# An antibody Fv against a Chromera velia gag-domain protein

## The starting interface

The target was a retrotransposon gag domain-containing protein from Chromera velia CCMP2878, possibly a single domain of it. All structures and binding effects reported here came from prediction rather than measurement.

Target sequence: MKYGNKTVQKYTDDFIEKTMQIEDITEANLLHDYLRGLPTDIRLAVKRWGVTGLEAVMTVADEEDQLIRGKRTNGDGHVA

Starting Fv: VH: QVQLVQSGAEVKKPGSSVKVSCKASGYTSTPEMINWVRQAPGQGLEWMGRILLNYGVTDYNGKFKGRVTITADKSTSTAYMELSSLRSEDTAVYYCARIDEEIFVIVYWGQGTLVTVSS VL: DIVMTQTPLSLPVTPGEPASISCRSSKSLLDDDGDTYLYWYLQKPGQSPQLLIYQASNRASGVPDRFSGSGSGTDFTLKISRVEAEDVGVYYCAQGLDGQLTFGGGTKVEIK

The predicted pose of the binder on its target:
């Protein structure tokens, strides 16, 4: 799954939905696949914090995306 | 200069709890990550856990099995570490430590807090 | 769990002479992006630890250039080219690969 025009929150929701039905998948494999689908700048930001665990990584990725989106939308007056 | 000032030494009985505070002082911004590290007498350093304040995320060394709780108050720039169900082997100096956000590595350490657990 | 092993445990030195401390991890500390999660700290007598080296070979700000770190994967070395009296203390290597910090057992450097 890849970050396209959707937010990391949307990507995360889609990831969870698609992977909920997979039996015998490890958290390590889920984490690896989740990180592969993030934009590189968000993935590297998550890595810098040294966060482990799928839920924590998803939390940090969402917050980093919100920071980047706030920067991208500040100049046009829309609520971010 | 960045300074981390910890609460004073404590003497505790087995089975009780201790809560150590760590306040950033000087002209520092609110810390984004605080780590806790302890050092038993004559022994090395042992990482206990950390808190990422901006994300509300904590991560703990599993050795402590839920006996440690790390919290923070961003309005006062103060972090807290609480260790419950104390045992004599918990006698140690407890350090708080902050990362340098340019390199994301622990650089700034508090002065340490001696906690002595004895009956 | 990643085990960090330091040698020697004790290192008496004469001022002006070199010193070398070895650190070995039970698992490679190199990640997929090419970063190495190995750090060196010095704890001087009566003081809190201070960072010397990060990412195996980068000196922290304010650390004299007589300190250097090297190594890769599982084997790492801290070198002091000319030991000074102020360099006495306990040296710790540490790893942070999996978000969990693990310290080596320490190497006590003292003037003989």
């Amino acid at each position: 799954m890849k970050y396209g025009n959707k937010t990391v929150q949307k990507y995360t929701d889609d990831f969870i939905e698609k992977t909920m039905q997979i039996e015998d998948i490890t958290e390590a494999n889920l984490l690896h696949d989740y990180l592969r689908g993030l934009p590189t700048d968000i993935r590297l930001a998550v890595k810098r914090w040294g966060v482990t665990g799928l839920e924590a990584v998803m939390t940090v990725a969402d917050e980093e995306d919100q920071l980047i989106r706030g920067k991208r939308t500040n100049g046009d007056g829309h609520v971010a | 200069q960045v300074q981390l000032v910890q609460s004073g030494a404590e003497v505790k009985k087995p089975g009780s709890s201790v809560k150590v505070s760590c306040k950033a002082s000087g002209y520092t911004s609110t810390p984004e990550m605080i780590n806790w590290v302890r050092q038993a007498p004559g022994q090395g350093l042992e990482w206990m856990g950390r808190i990422l304040l901006n994300y509300g995320v904590t991560d703990y060394n599993g050795k402590f099995k839920g006996r440690v709780t790390i919290t923070a108050d961003k309005s006062t720039s103060t972090a807290y570490m609480e260790l419950s169900s104390l045992r004599s082997e918990d006698t140690a100096v407890y350090y708080c430590a902050r990362i340098d956000e340019e390199i994301f590595v622990i650089v700034y350490w508090g002065q340490g807090t001696l906690v002595t657990v004895s009956s | 769990d990643i085990v960090m092993t330091q040698t020697p445990l004790s290192l008496p030195v004469t001022p002006g002479e070199p010193a070398s401390i070895s650190c070995r991890s039970s698992k490679s500390l190199l990640d997929d992006d090419g970063d190495t999660y190995l750090y060196w700290y010095l704890q001087k007598p009566g003081q809190s630890p201070q960072l010397l080296i990060y990412q195996a070979s980068n000196r922290a700000s304010g650390v004299p250039d007589r300190f250097s770190g090297s190594g890769s994967g599982t084997d790492f070395t801290l070198k002091i080219s000319r030991v000074e009296a102020e360099d006495v203390g306990v040296y710790y290597c540490a790893q942070g690969l999996d978000g969990q910090l693990t310290f080596g057992g320490g190497t006590k450097v003292e003037i003989k």

Binder residues are prefixed H: (heavy chain) or L: (light chain) and numbered sequentially along each chain. Target residues have no prefix.

The Fv sat across two target helices and their connecting loop. H:M33, H:L52, H:Y55, H:I99 and H:F104 surrounded W49, with H:F104 also against R48. H:Y55 and H:V57 lay along the helix bearing T59, V60 and E63, while H:R50 and H:D59 hydrogen-bonded to the loop. In CDR-L1, L:D31, L:D33 and L:D35 formed salt bridges with K47, and L:D33 also with R43.

Each variant was built on and compared with the best design so far, the incumbent. Edits were carried forward only where stated.

## CDR-H1, CDR-H2 and CDR-L3

H:P31M in CDR-H1 and L:L101I in CDR-L3 replaced residues without steady target contacts. Carrying both, the binder was predicted to bind better than the starting design and became the incumbent. H:M31 packed on W49, V60 and E63, whereas L:I101 made no steady contact. CDR-H2 contacts also rearranged, with H:L52 leaving W49. The flexible, nonpolar methionine was the likelier contributor, although neither edit was tested alone.

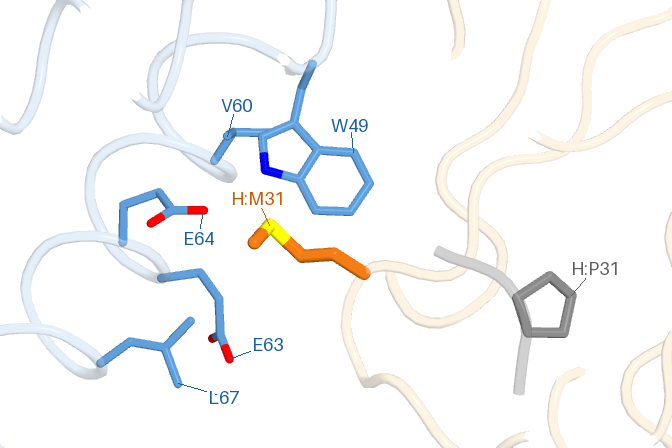
H:P31M near W49, V60 and E63, with the old binder laid onto the new pose; close-ups show the old side chain gray, the new one orange and the target blue. Throughout, dashed lines are the polar contacts of just the one model drawn; the text goes by what most predictions agree on, which may be fewer bonds.

H:R50N and H:Y55F altered CDR-H2, where the arginine had hydrogen-bonded to the G50 backbone and the tyrosine had packed on T59 and hydrogen-bonded to E63. In their presence, predicted binding appeared enhanced, and both were kept. H:N50 made no steady contact, and H:F55 packed on T59 and E63. The pose shifted: H:F104 reached A45, L:D32 paired with K47, and L:D35 moved from K47 to R48. Better seating may have outweighed the lost hydrogen bonds.

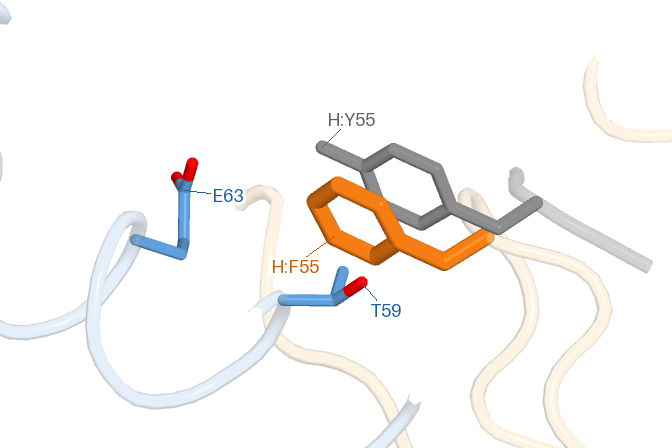
H:Y55F beside T59 and E63, with the old binder laid onto the new pose.

H:T58I changed a CDR-H2 residue with no steady target contact. The variant showed reduced predicted binding. The isoleucine gained no contact, while H:F104 lost A45 and L:D32 lost K47, suggesting an indirect effect on how the Fv sat.

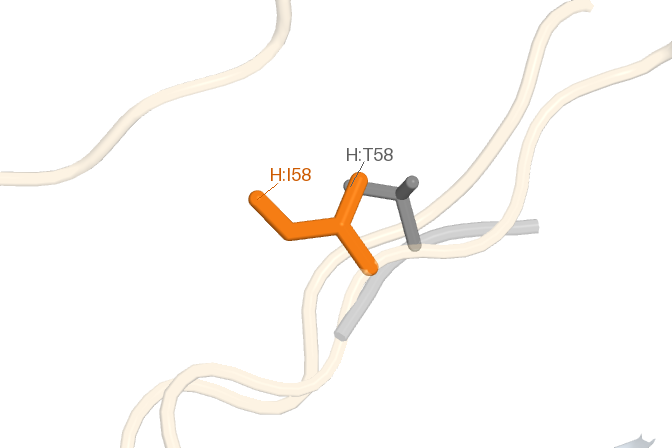
H:T58I, with no target residue close enough to be drawn.

H:V57I enlarged the neighboring side chain, which had packed on A56. Carrying it, the binder was improved in modelled binding and became the incumbent. Isoleucine kept A56 and added T59, its extra carbon probably covering more of the helix face.

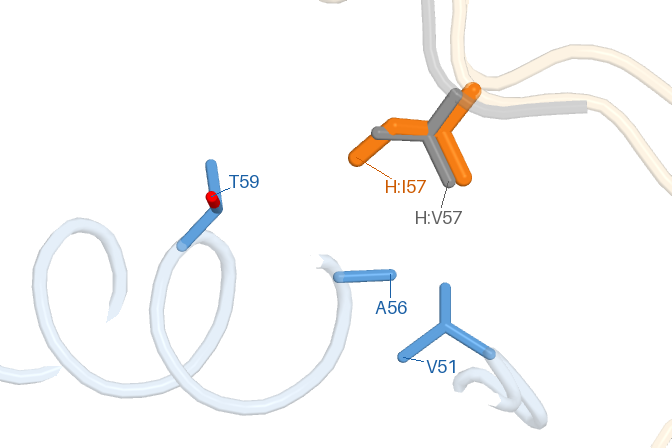
H:V57I beside V51, A56 and T59.

## CDR-L1 and the heavy-chain edge

L:D32A and L:D33I replaced two aspartates. Both had formed salt bridges with R36 and K47, and L:D33 had also paired with R43 and packed on R43 and L44. With these edits, computed binding appeared greatly diminished. L:A32 made no steady contact, L:I33 touched only L44, and L:D31 lost K47 as well. Nonpolar side chains seemed a poor substitute for carboxylates on this basic surface.

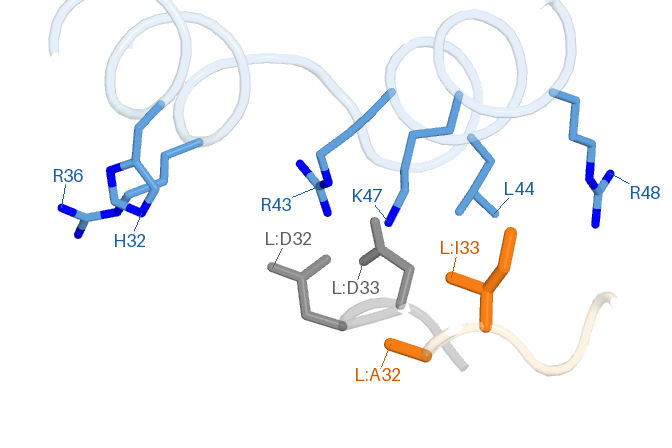
L:D32A and L:D33I facing R36, R43, L44 and K47.

H:N50R restored the original arginine in place of an asparagine without steady contacts. The variant showed reduced predicted binding. The G50 backbone hydrogen bond returned and L:D35 regained K47, but H:F104 lost A45, L:D32 lost K47 and L:D33 stopped packing on R43. The long side chain apparently favored a poorer seating.

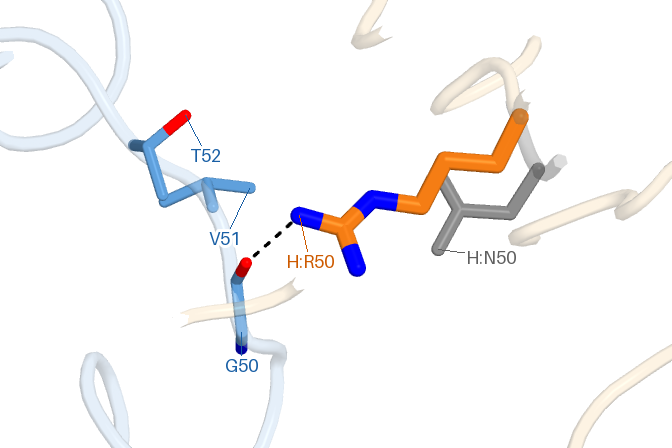
H:N50R beside G50, V51 and T52.

H:S29F placed an aromatic ring at a CDR-H1 position that had no steady contact. Carrying it, the binder was predicted to bind less well than the incumbent. The ring found no partner, and H:M31 gained packing on E64. These contacts did not explain the decline.

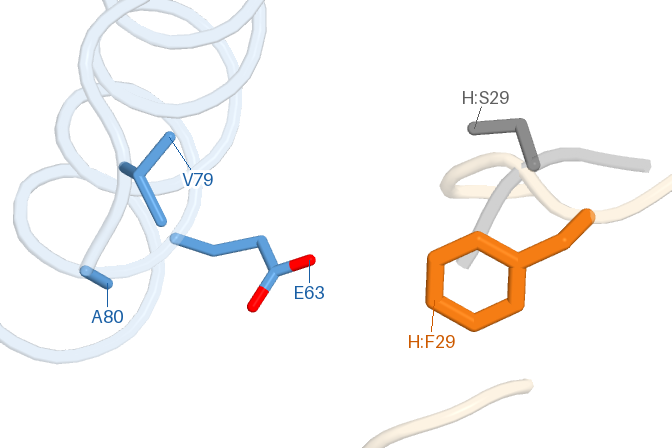
H:S29F with E63, V79 and A80.

H:T28S and L:Y37W were made together. The threonine had no steady contact, and the tyrosine only grazed K47 and R48. In their presence, modelled binding appeared diminished. H:S28 remained out of contact, while L:W37 packed on K47 and R48 and L:D33 stopped packing on R43. The larger ring may have disturbed CDR-L1, though its effect was not isolated.

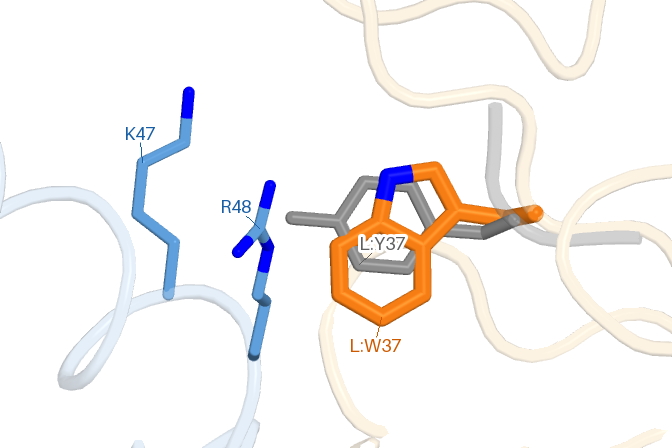
L:Y37W beside K47 and R48.

H:F55Y returned a hydroxyl to the ring that packed on T59 and E63. The variant showed greatly reduced predicted binding. Tyrosine kept T59 and exchanged packing on E63 for a hydrogen bond. That bond may not have repaid the cost of stripping water from both polar groups. Together with H:N50R, this reversion supported each of the paired CDR-H2 edits separately.

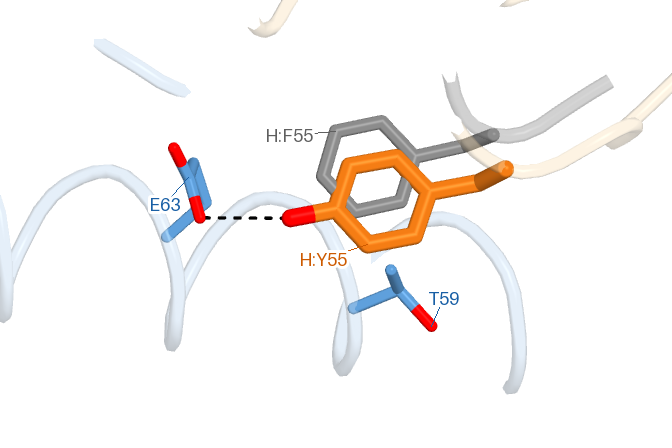
H:F55Y beside T59 and E63.

## Around K47, R48 and W49

H:F104H replaced the CDR-H3 ring that packed on A45, R48 and W49, and L:Y37S removed the ring that brushed K47 and R48. Carrying both, the binder was impaired in predicted binding. Histidine kept R48 and W49 and hydrogen-bonded to W49, but lost A45, and serine made no steady contact. Reduced nonpolar coverage at either position could have been responsible.

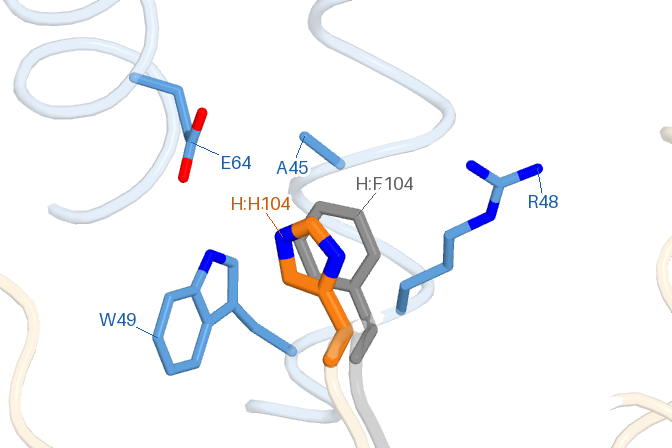
H:F104H with A45, R48 and W49.

H:M31W enlarged the residue lying against W49, V60 and E63, and L:Y37Q changed the lightly touching tyrosine. In their presence, computed binding appeared greatly diminished. No reliable pose emerged. A rigid indole may not have fitted where methionine did, but the glutamine could also have contributed.

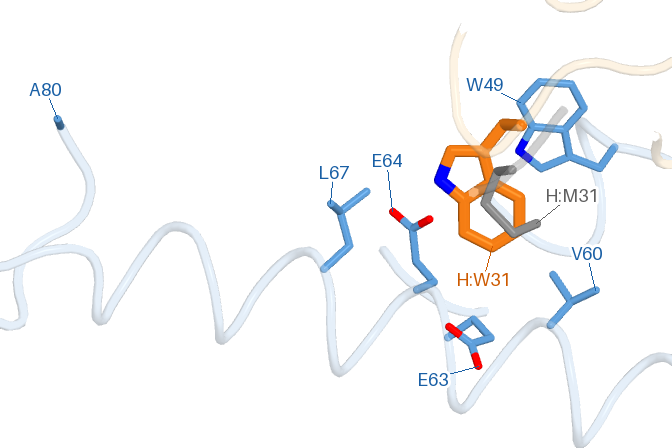
H:M31W with W49, V60 and E63.

H:E101S shortened a CDR-H3 residue that packed on W49. The variant showed essentially unchanged predicted binding and was not adopted. Serine still touched W49, and H:M31 gained L67, so the glutamate's charge and length seemed dispensable.

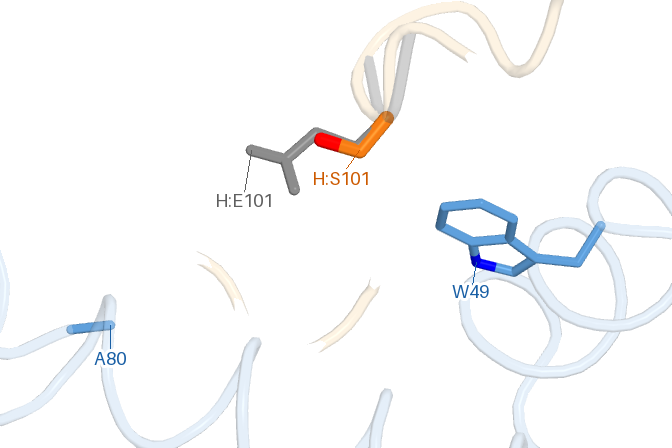
H:E101S with W49 and A80.

L:D33Y replaced the aspartate bridging R36, R43 and K47, and L:G99A added a methyl group where CDR-L3 skimmed G50. Carrying both, the binder was severely impaired in modelled binding. L:Y33 hydrogen-bonded to R43 and packed on L44 and K47, and L:A99 packed on G50, but L:D31 and L:D32 both lost K47. Disruption of the salt bridges was the likelier cause, although the alanine was not tested alone.

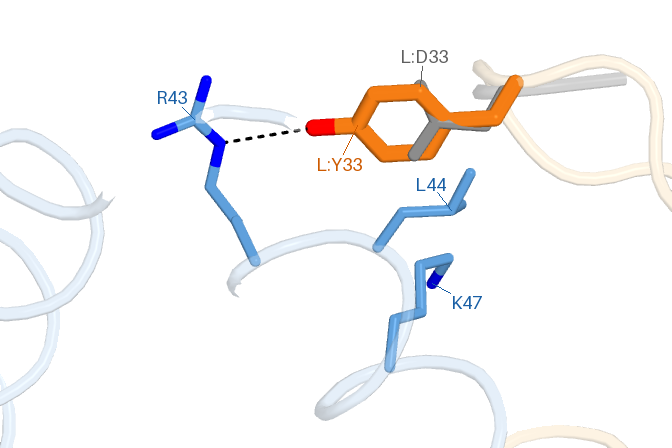
L:D33Y beside R43, L44 and K47, with the old binder laid onto the new pose.

L:Y37F removed the hydroxyl from the tyrosine at the fringe of K47 and R48. In its presence, predicted binding appeared about the same, and the incumbent was retained. Phenylalanine packed on K47, and the hydroxyl seemed to contribute little.

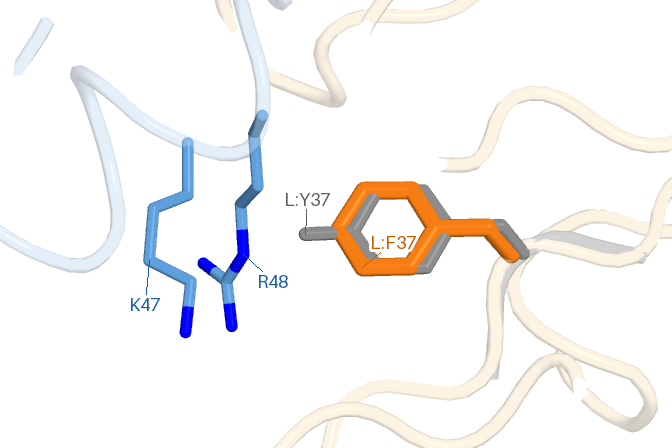
L:Y37F beside K47 and R48.

## The charged flanks

H:L52K put a charge on a residue that scarcely reached V60, and L:D33E lengthened the aspartate facing R36, R43 and K47. The variant showed greatly reduced predicted binding. Its pose could not be assigned with confidence. Lysine near a nonpolar surface or a displaced carboxylate might each account for this, so glutamate itself remained unjudged.

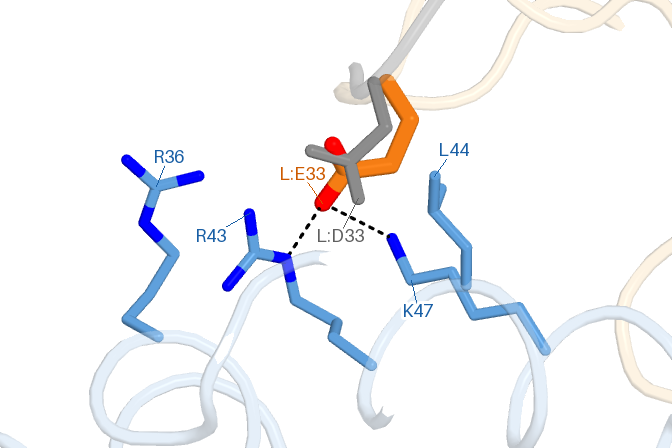
L:D33E with R36, R43, L44 and K47.

H:T30I replaced a threonine hydrogen-bonded to E63, and L:D35L an aspartate paired with R48. Carrying both, the binder was predicted to bind far less well. The model gave no dependable pose. Neither new side chain could make its predecessor's polar interaction, and either loss may have mattered.

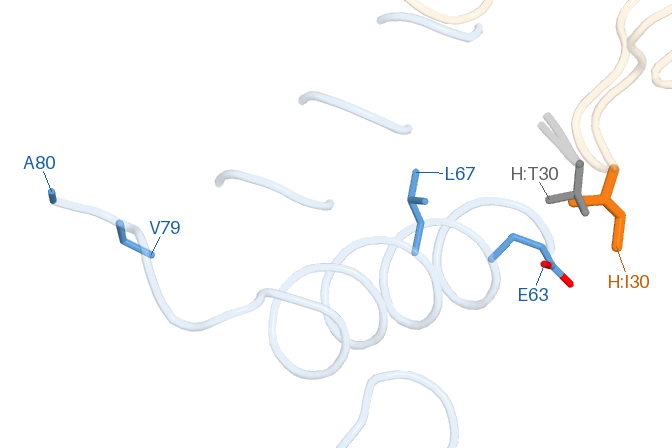
H:T30I with E63 and L67.

L:D33R reversed the charge facing R36, R43 and K47. In its presence, computed binding appeared greatly diminished, and the placement of the Fv became uncertain. This single edit isolated the position, and repulsion from the basic cluster was the probable explanation.

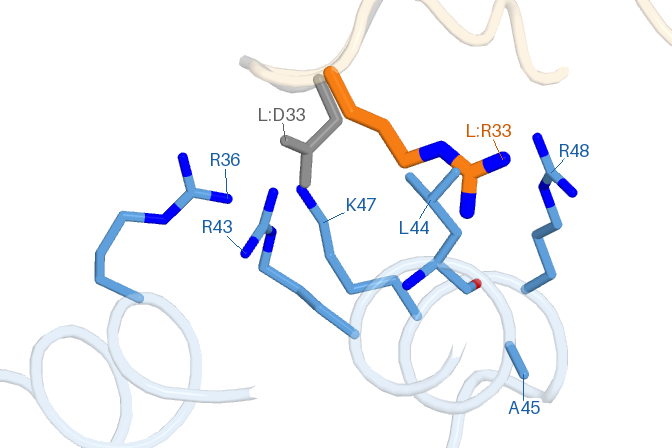
L:D33R near R36, R43 and K47, with the variant laid onto the earlier design's pose.

H:F104D replaced the ring against A45, R48 and W49, while L:Y37W again enlarged the residue grazing K47 and R48. The variant showed greatly reduced predicted binding, with no trustworthy pose. Because L:Y37W had accompanied a milder decline earlier, suspicion fell on the aspartate, which could not replace aromatic packing despite the nearby positive charge.

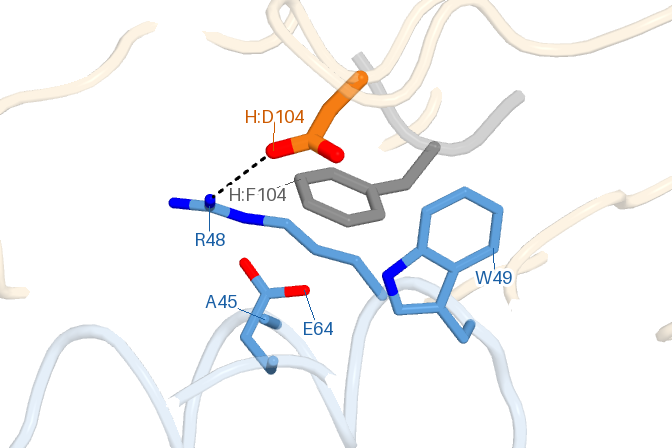
H:F104D with A45, R48 and W49.

## The final design and the target's preferences

The best design carried H:P31M, H:R50N, H:Y55F, H:V57I and L:L101I. It was predicted to bind far better than the starting Fv, with moderate confidence in its interface.

Final Fv: VH: QVQLVQSGAEVKKPGSSVKVSCKASGYTSTMEMINWVRQAPGQGLEWMGNILLNFGITDYNGKFKGRVTITADKSTSTAYMELSSLRSEDTAVYYCARIDEEIFVIVYWGQGTLVTVSS VL: DIVMTQTPLSLPVTPGEPASISCRSSKSLLDDDGDTYLYWYLQKPGQSPQLLIYQASNRASGVPDRFSGSGSGTDFTLKISRVEAEDVGVYYCAQGLDGQITFGGGTKVEIK

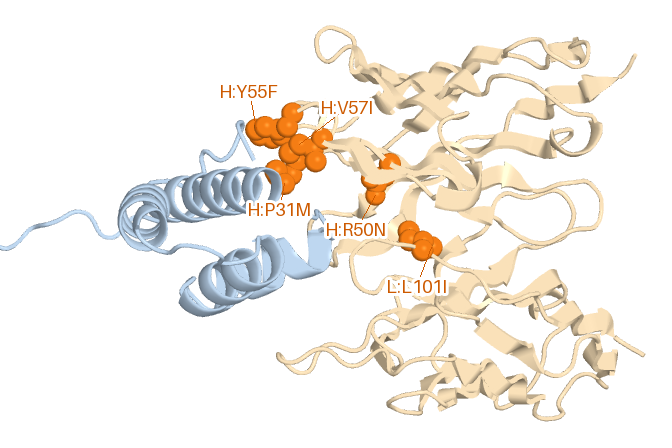
The final complex, with the target pale blue, the binder pale orange and side chains that differ from the start as orange spheres.

The predictions favored a largely nonpolar heavy-chain surface beside an acidic light-chain loop. W49 was best enclosed by H:M31, H:M33, H:I99 and aromatic H:F104. The helix bearing A56, T59 and E63 preferred phenylalanine at H:55 and isoleucine at H:57, with H:T30 hydrogen-bonding to E63. At H:50, asparagine was favored over arginine. The basic patch of R36, R43, K47 and R48 was matched by aspartates at L:31, L:32, L:33 and L:35, with the clearest evidence at L:33. Serine at H:101 and phenylalanine at L:37 were tolerated.

The predictions argued against positive charge at L:33, a hydroxyl on the H:55 ring, and the larger nonpolar residues tried at H:29 and H:58. Less directly, through paired edits, they disfavored neutralizing the CDR-L1 aspartates, polar residues at H:104 and tryptophan at H:31.